# Mutations in a nanobody designed against DafA

The target was the DafA protein of Desulfovibrionaceae, possibly a single domain of it.

Target sequence: MEIKHIVIAGSLPARSERLSLAQVQELTGLDSAVVGELIELGWITPERTTSEAFLFRSRDVYRLRKLDRIKRDFELPLLGASIVVDLLERIEYLEGKVNELHRLL

Starting nanobody, numbered sequentially along its chain: EVQLVESGGGLVQPGGSLTLSCAASGSTLPINRWAWYRQAPGKKRELVAGITFGDDTNYMDSVKGRFTISRDNAKNSVYLQMNSLRAEDTAVYYCAAQALGFLTYARYWGQGTLVTVSS

The two are predicted to dock like this:
């Protein structure tokens, strides 16, 4: 299935592997101000076009939705939620490494 | 306090290659994200490439296929392999590192290394 034209099993619009800010806001429910702050912090790193628009990857949407869920579920400030998401990603990475090592035993 | 030291800049002919390096010292927290930025005279600083602890990478469009970011966690270092260099790649290149998504302590900067692409 070509990812550029349809939403793949994550309910993401997949007409393109790159998403506009408007599409990101639609998929995440986040205000442009919040997304802008996360860009300034370097928490997400979208590409810029020559026309100054931001282009996001589908993984950026997944990360933003996780951030929003953590922020709401734990009533955290934006920065606190971003740290929790970072730590969860690190845990997932390290658990992957542990599983790899266990298969070698 | 985290200190970042870039190296590898210099003068190179168009079509040439350089490898930039950046080493972090003094961190009590692991670096979660690395990035290379560049700033040409009279222009805004722009993101060139980024890499996460889990090796997820991103690149600006104009460098895709020519530049490769990589990291070595054991050496607490990040690298930028720059191939097929063009005059428009001339800039001061800055290493940036982010330990966690914490605003005040989230991102550290190096002092920059100059890359000049000229005949």
């Amino acid at each position: 299935m070509e990812i550029k034209h349809i939403v793949i099993a994550g309910s993401l619009p997949a007409r393109s592997e790159r998403l506009s800010l408007a599409q990101v806001q639609e998929l995440t429910g986040l205000d442009s101000a919040v997304v802008g702050e996360l860009i300034e912090l370097g928490w997400i790193t979208p590409e810029r076009t020559t026309s100054e628009a931001f282009l996001f990857r589908s993984r950026d949407v997944y990360r933003l939705r996780k951030l929003d869920r953590i922020k709401r579920d734990f009533e955290l400030p934006l920065l606190g939620a971003s740290i929790v998401v970072d730590l969860l990603e690190r845990i997932e990475y390290l658990e992957g490494k542990v599983n790899e090592l266990h298969r070698l035993l | 306090e985290v200190q970042l030291v870039e190296s590898g800049g210099g003068l190179v002919q168009p079509g040439g290659s350089l490898t930039l390096s950046c080493a972090a010292s003094g961190s009590t927290l692991p670096i979660n994200r690395w990035a290379w930025y560049r700033q040409a005279p009279g222009k805004k600083r722009e993101l060139v490439a980024g890499i996460t602890f889990g090796d997820d990478t991103n690149y600006m469009d104009s460098v895709k296929g020519r530049f490769t970011i990589s990291r070595d966690n054991a050496k607490n270092s990040v690298y930028l392999q720059m191939n097929s260099l063009r005059a428009e790649d001339t800039a001061v290149y800055y290493c940036a590192a982010q330990a966690l998504g914490f605003l005040t302590y989230a991102r550290y900067w190096g002092q920059g290394t100059l890359v000049t692409v000229s005949s």

All structures were predicted, and effects on binding were computed from their interfaces rather than measured.

## Trial 1: N32P

N32P underperformed the starting design in silico and was dropped. N32, in the binder's CDR1 loop, had formed a hydrogen bond with target R90, whereas the variant had no reliable binding pose. Proline lacks the side-chain amide and restricts the backbone, and either change may have mattered here.

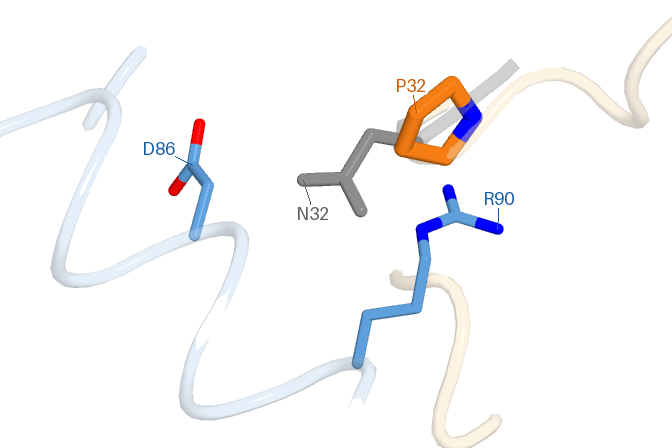
N32P overlaid on the earlier pose, with the old side chain in gray, the new one in orange and target D86 and R90 in blue. These views use one predicted model apiece and draw its polar contacts as dashes; the description keeps to bonds found in a majority of the models.

## Trial 2: P30L+N32P

The CDR1 pair P30L+N32P also underperformed the starting design. Binder P30 had rested against target R90, the hydrogen-bond partner of N32, and with both replaced the nanobody could not be placed with confidence. Leucine at position 30 did not rescue the proline, and neither was kept.

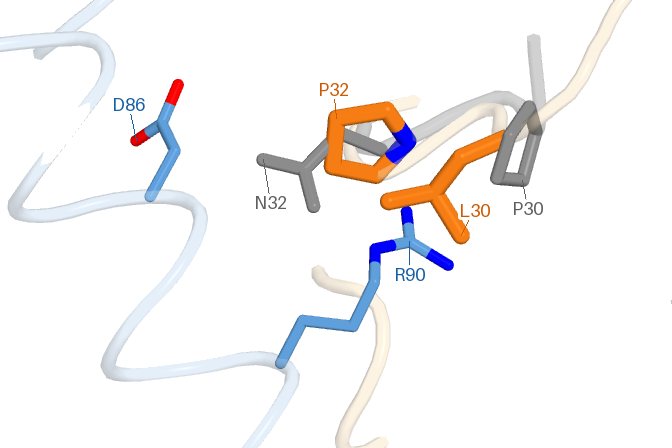
P30L+N32P superimposed on the earlier pose, beside target D86 and R90.

## Trial 3: R33T

With R33T, the nanobody underperformed the starting design. R33 in CDR1 had lain against target W43 and formed a salt bridge with target D86, despite the nearby positive charge of target R63. The variant's pose was uncertain, plausibly because threonine has neither the reach nor the charge of arginine. R33 stayed.

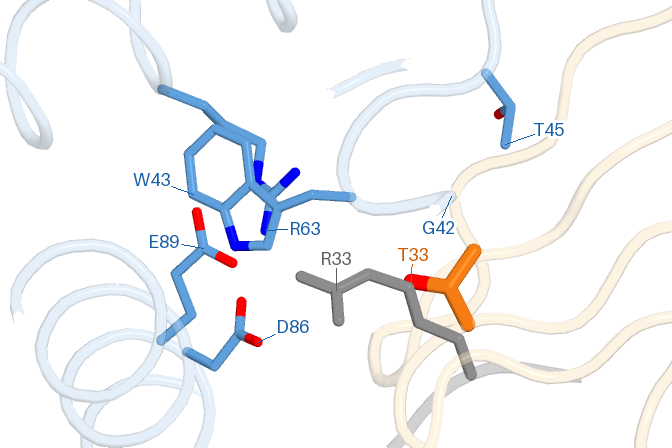
R33T with target residues including W43, R63 and D86.

## Trial 4: L29F

L29F roughly matched the starting design in silico and was not adopted. Neither leucine nor phenylalanine at this CDR1 position made a consistent contact with the target, which probably explains why the larger side chain mattered little.

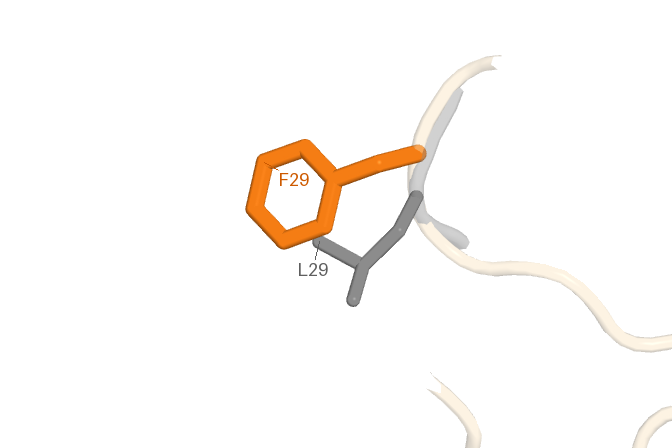
L29F, with no target residue near enough to be drawn.

## Trial 5: N58Q+R107Q

N58Q+R107Q outperformed the starting design in silico and became the best design so far. In CDR2, N58 had hydrogen-bonded to target T45. Glutamine, longer by a methylene group, kept that interaction, added a bond to the T45 backbone and lay against target R57. In CDR3, R107 had only grazed target E40, L41 and G42, while Q107 settled against L41.

Elsewhere, binder R33 gained a hydrogen bond to the backbone of target G42, and binder K44 came near the like charge of target R48. Longer reach at 58 and a neutral side chain beside a target leucine could both have helped, but their contributions were not separated.

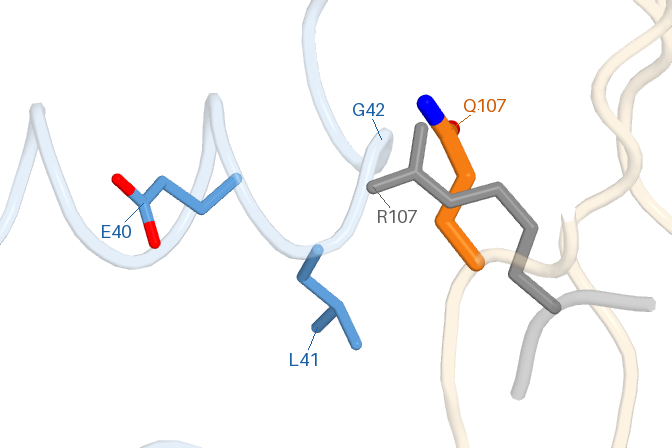
R107Q beside target E40, L41 and G42.

## Trial 6: P30F+T52D

P30F+T52D performed about level with the best design so far and was not carried forward. F30 leaned on target R90, as proline had. In CDR2, T52 had lacked a steady partner, whereas D52 formed a salt bridge with target R59.

Binder Q98 gained a hydrogen bond to the backbone of target L41, and binder L100 met target I83 and L87. However, binder R33 lost its bond to target G42, binder L47 left target T45, and Q98 left target W43. The gains and losses appeared to cancel.

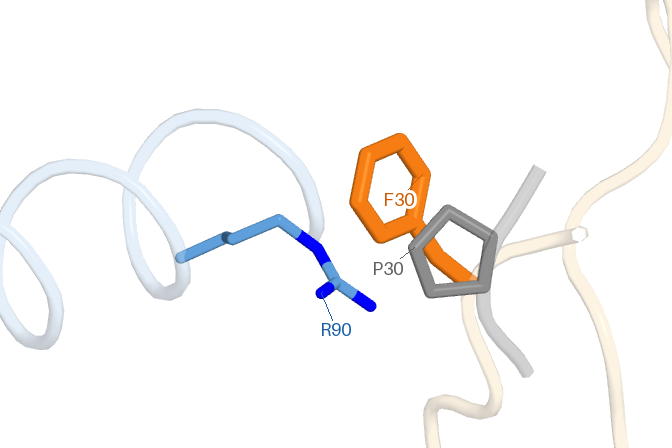
P30F next to target R90.

## Trial 7: F53M+D56N

The CDR2 pair F53M+D56N underperformed the best design so far by a wide margin and was discarded. F53 had packed against target R90 and Y93, and D56 had formed salt bridges with target R57 and R59. No dependable pose emerged for the variant. Losing the flat aromatic face, the negative charge beside the arginines, or both could explain this.

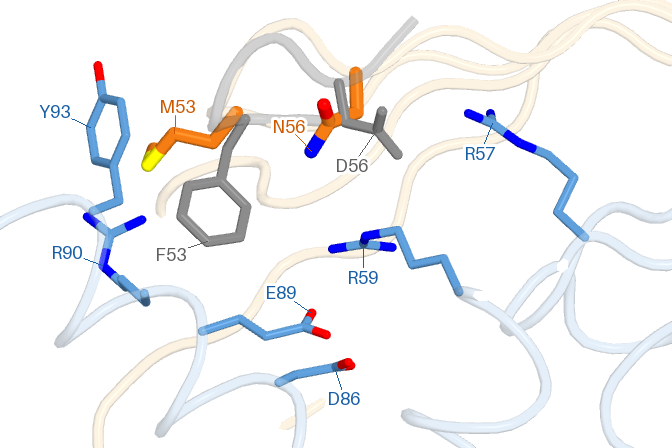
F53M+D56N with target residues including R57, R59, R90 and Y93.

## Trial 8: P30F+N32P

Together, P30F+N32P outperformed the best design so far, and both were carried forward. Where P30 had touched target R90, the larger F30 covered both D86 and R90. P32 gave up the asparagine's hydrogen bond to R90 and rested on D86. In CDR3, L100 gained packing against target I83 and L87, and Y105 against target S82.

N32P had been unfavorable alone and with P30L, and P30F had brought no net gain alongside T52D. The phenyl ring and a stiffer loop may have cooperated in fitting this target helix. However, N58Q+R107Q had been absent from the earlier proline trials, so the changed background could also have contributed.

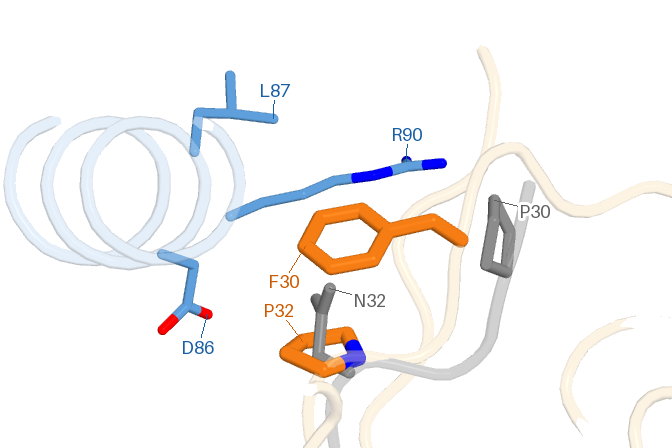
P30F+N32P with target D86, L87 and R90.

## Trial 9: Q98L

Q98L outperformed the best design so far in silico and was retained. Q98 in CDR3 had contacted target L41, while leucine reached both L41 and W43. A branched hydrocarbon probably suited this nonpolar patch better than a polar amide did. Binder framework residue R71 also gained a hydrogen bond to target Y93.

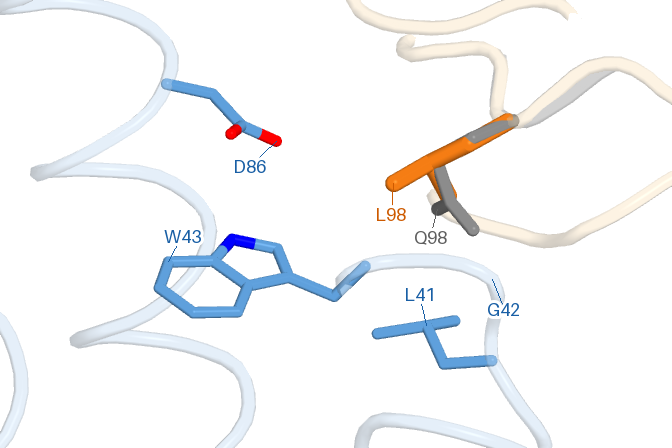
Q98L among target L41, G42, W43 and D86.

## Trial 10: R33S+Q58N

R33S+Q58N greatly underperformed the best design so far, which now included L98, and was rejected. Binder R33 had been lying against target W43 and hydrogen-bonding to the backbone of G42 and W43. Binder Q58 had bonded to target T45 and touched target R57. The variant lacked a convincing pose, perhaps because the shorter side chains could not span the same distances.

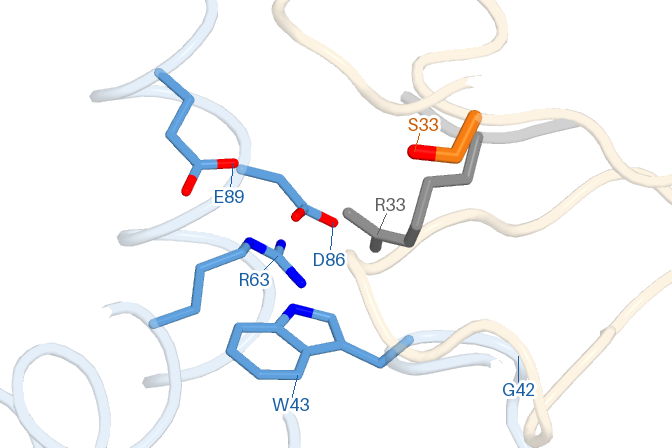
R33S laid onto the earlier pose, near target G42, W43 and R63.

## Trial 11: Y105F

Although a small chemical change, Y105F underperformed the best design so far severely and was dropped. Y105 in CDR3 had nestled among target L41, L79, S82 and I83 while hydrogen-bonding to target D86. Phenylalanine keeps the ring and lacks only the hydroxyl, yet it gave no reliable pose. This suggested that the bond to D86 helped to anchor the ring in its largely nonpolar surroundings.

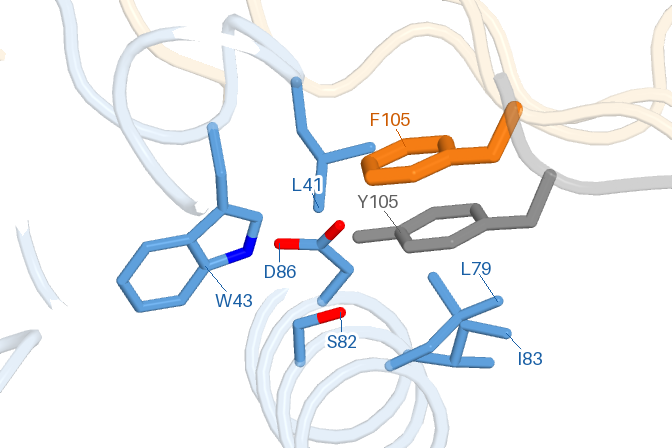
Y105F with target L41, W43, L79, S82, I83 and D86.

## Trial 12: F53Y+Y105M

The variant carrying F53Y+Y105M heavily underperformed the best design so far and was set aside. Binder F53 had lain against target R90, Y93 and L94, and tyrosine added a polar group there. Methionine at 105 removed both the ring and the hydroxyl that had engaged target D86. The resulting placement was uncertain, and the effect of F53Y itself could not be distinguished.

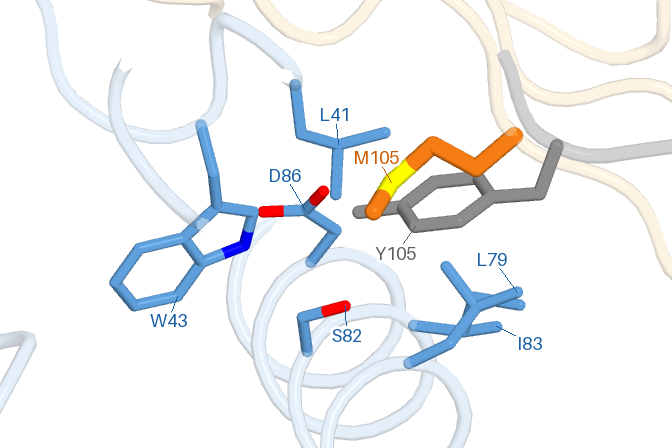
Y105M with target residues including L41, I83 and D86.

## Trial 13: Y105M

On its own, Y105M again underperformed the best design so far by a large margin and was not kept. No trustworthy pose remained without the tyrosine's packing and its bond to target D86, so a flexible hydrophobic chain seemed a poor substitute. This mutation was enough to account for the preceding result, leaving the tolerance for F53Y unknown.

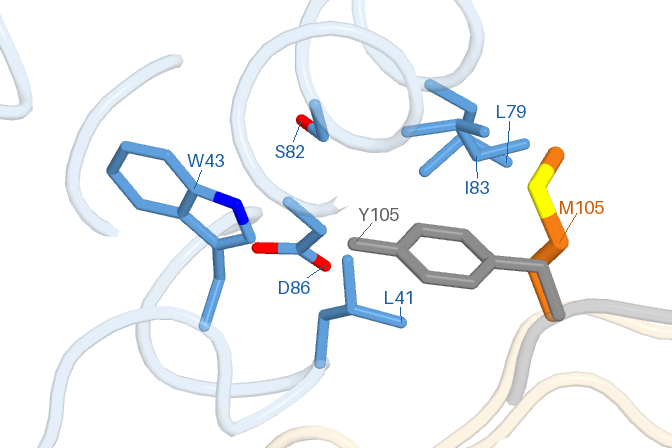
Y105M overlaid on the earlier pose, among target L41, L79, S82, I83 and D86.

## Trial 14: R33K+L98N

R33K+L98N strongly underperformed the best design so far in silico and was discarded. Lysine preserved the charge at 33 but not the flat guanidinium group suited to bonding with the backbone of target G42 and W43. Asparagine put an amide where binder L98 had met target L41 and W43. Either change might explain why the complex could not be modelled confidently.

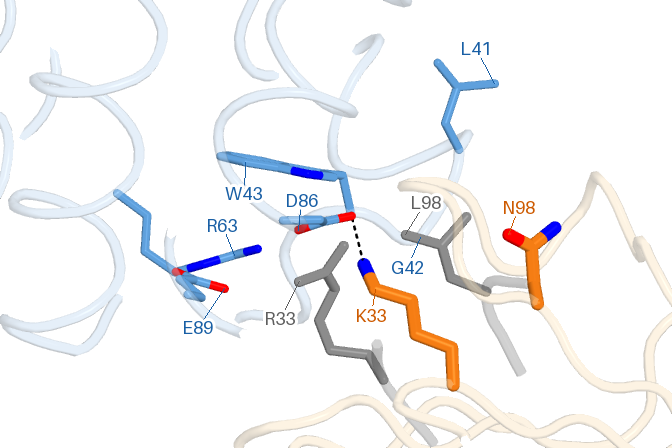
R33K+L98N near target L41, G42, W43 and R63.

## Trial 15: R33S

The single mutation R33S underperformed the best design so far by a wide margin, so arginine stayed. Serine was probably too short to reproduce the packing on target W43 or the bonds to the target backbone, and the pose became unreliable. The loss in trial 10 therefore did not require Q58N.

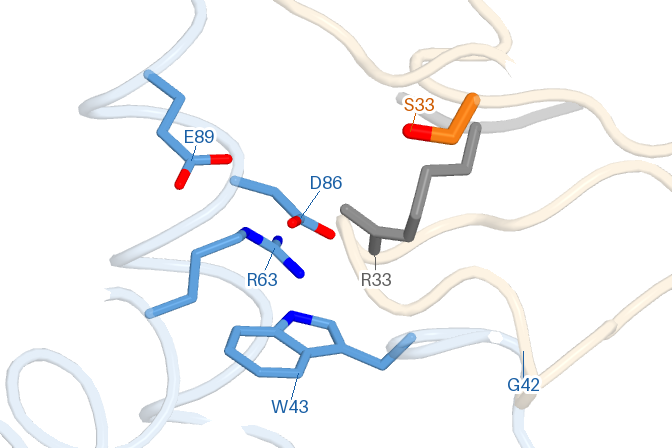
R33S superimposed on the earlier pose, with target G42, W43, R63, D86 and E89.

## Trial 16: P32H+R33Y

With P32H+R33Y, the nanobody greatly underperformed the best design so far, and neither mutation was adopted. Binder P32 had rested on target D86, and R33 had engaged target G42 and W43. No clear pose was found with the aromatic replacements. Histidine may have loosened the loop, or tyrosine may have failed to mimic arginine's hydrogen bonding.

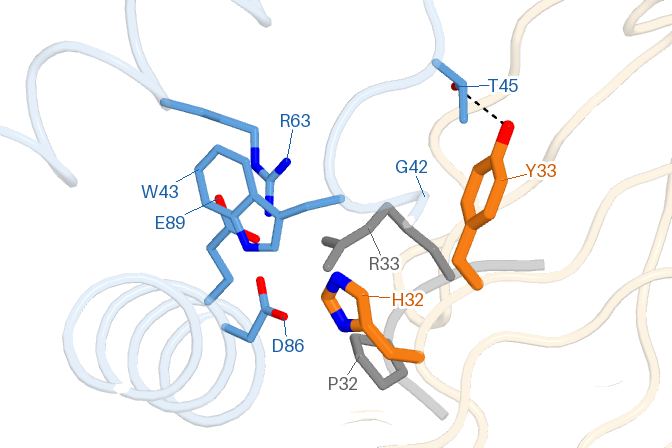
P32H+R33Y with target residues including G42, W43 and D86.

## Trial 17: Y59V+Y105R

Y59V+Y105R sharply underperformed the best design so far and was rejected. Binder Y59 in CDR2 had only brushed target E47, whereas Y105 had been closely surrounded by target residues. The variant had no dependable pose. Placing a charge among target L41, L79 and I83 seemed the likelier cause, although an effect of Y59V could not be excluded.

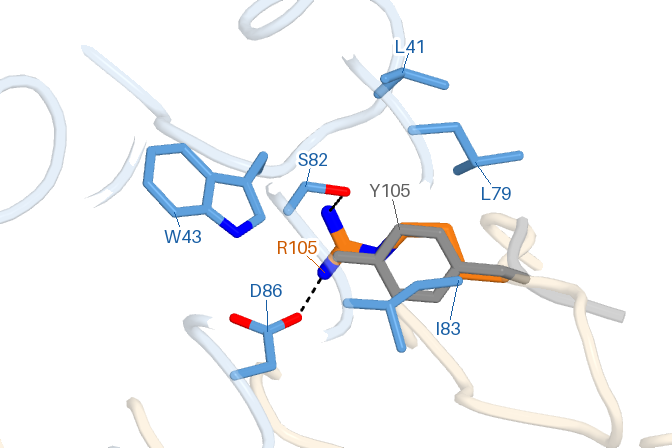
Y105R beside target L41, L79, I83 and D86.

## Trial 18: R33T+Q58N

In silico, R33T+Q58N underperformed the best design so far by a large margin and was dropped. It shortened the binder side chains that had reached the backbone of target G42, W43 and T45, and left the placement uncertain. The result agreed with the earlier cost of R33T alone, without revealing the separate effect of Q58N.

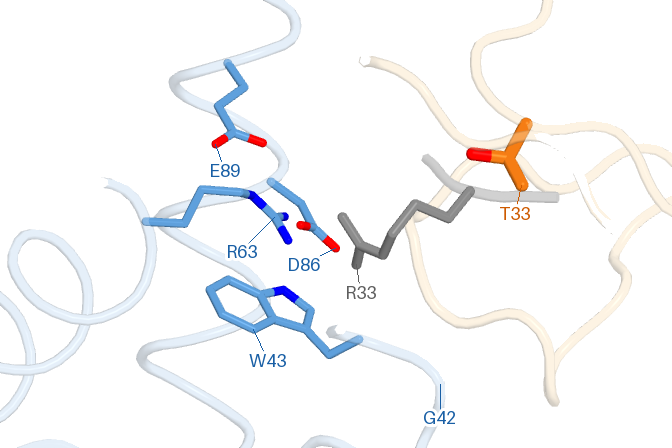
R33T near target G42, W43, R63 and D86.

## Trial 19: L98I+Y105W

The CDR3 pair L98I+Y105W severely underperformed the best design so far and was not kept. Both original residues had packed against target L41, with L98 also touching W43 and Y105 bonding to D86. No confident arrangement was found for their replacements. Isoleucine branches nearer the backbone, and tryptophan is bulkier and has no hydroxyl, so hydrophobic character alone appeared insufficient.

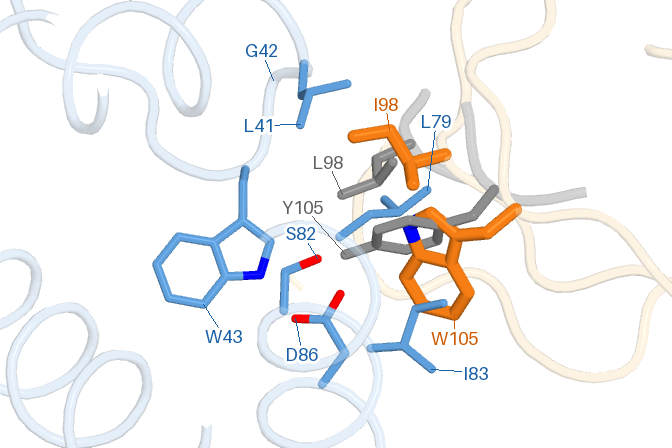
L98I+Y105W with target residues including L41, W43, I83 and D86.

## The final design

The overall best design came from trial 9 and carried P30F+N32P+N58Q+Q98L+R107Q. It far outperformed the starting design in silico, although its interface was predicted with only moderate confidence.

Final sequence: EVQLVESGGGLVQPGGSLTLSCAASGSTLFIPRWAWYRQAPGKKRELVAGITFGDDTQYMDSVKGRFTISRDNAKNSVYLQMNSLRAEDTAVYYCAALALGFLTYAQYWGQGTLVTVSS

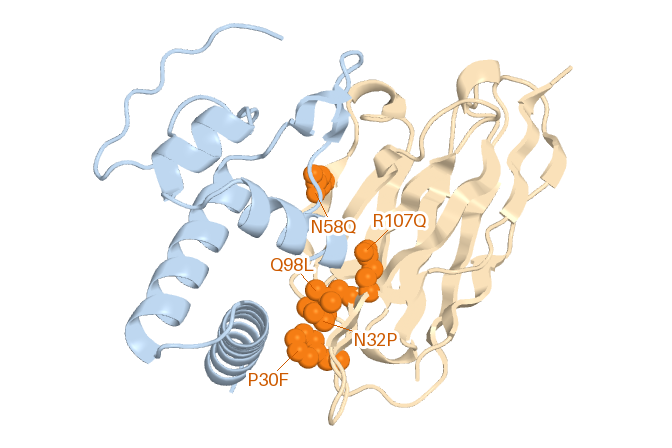
The whole final complex, with the target in pale blue, the binder in pale orange and side chains that differ from the start as orange spheres.

## What the predictions favored against DafA

The predictions most clearly favored keeping binder R33 and Y105, each of which combined packing with hydrogen bonding. Arginine reached the target loop at G42 and W43, while tyrosine sat among target L41, L79, S82 and I83 and bonded to D86. Leucine at binder position 98, against target L41 and W43, was the only gain traced to a single mutation.

Along the target helix from I83 to L94, the preferred design presented nonpolar F30, P32, F53 and L100. Its polar contacts included acidic D56 beside target R57 and R59, and the long amide of Q58 at target T45. The support for F30 with P32, and for Q58 with Q107, applied to them as pairs, as did the case for keeping F53 and D56.

The predictions argued against shortening R33, removing the hydroxyl or ring of Y105, and introducing P32 without the mutations that accompanied it in the final design. Overall, they favored closely fitted nonpolar side chains around hydrogen-bonding residues long enough to reach the target's backbone and D86.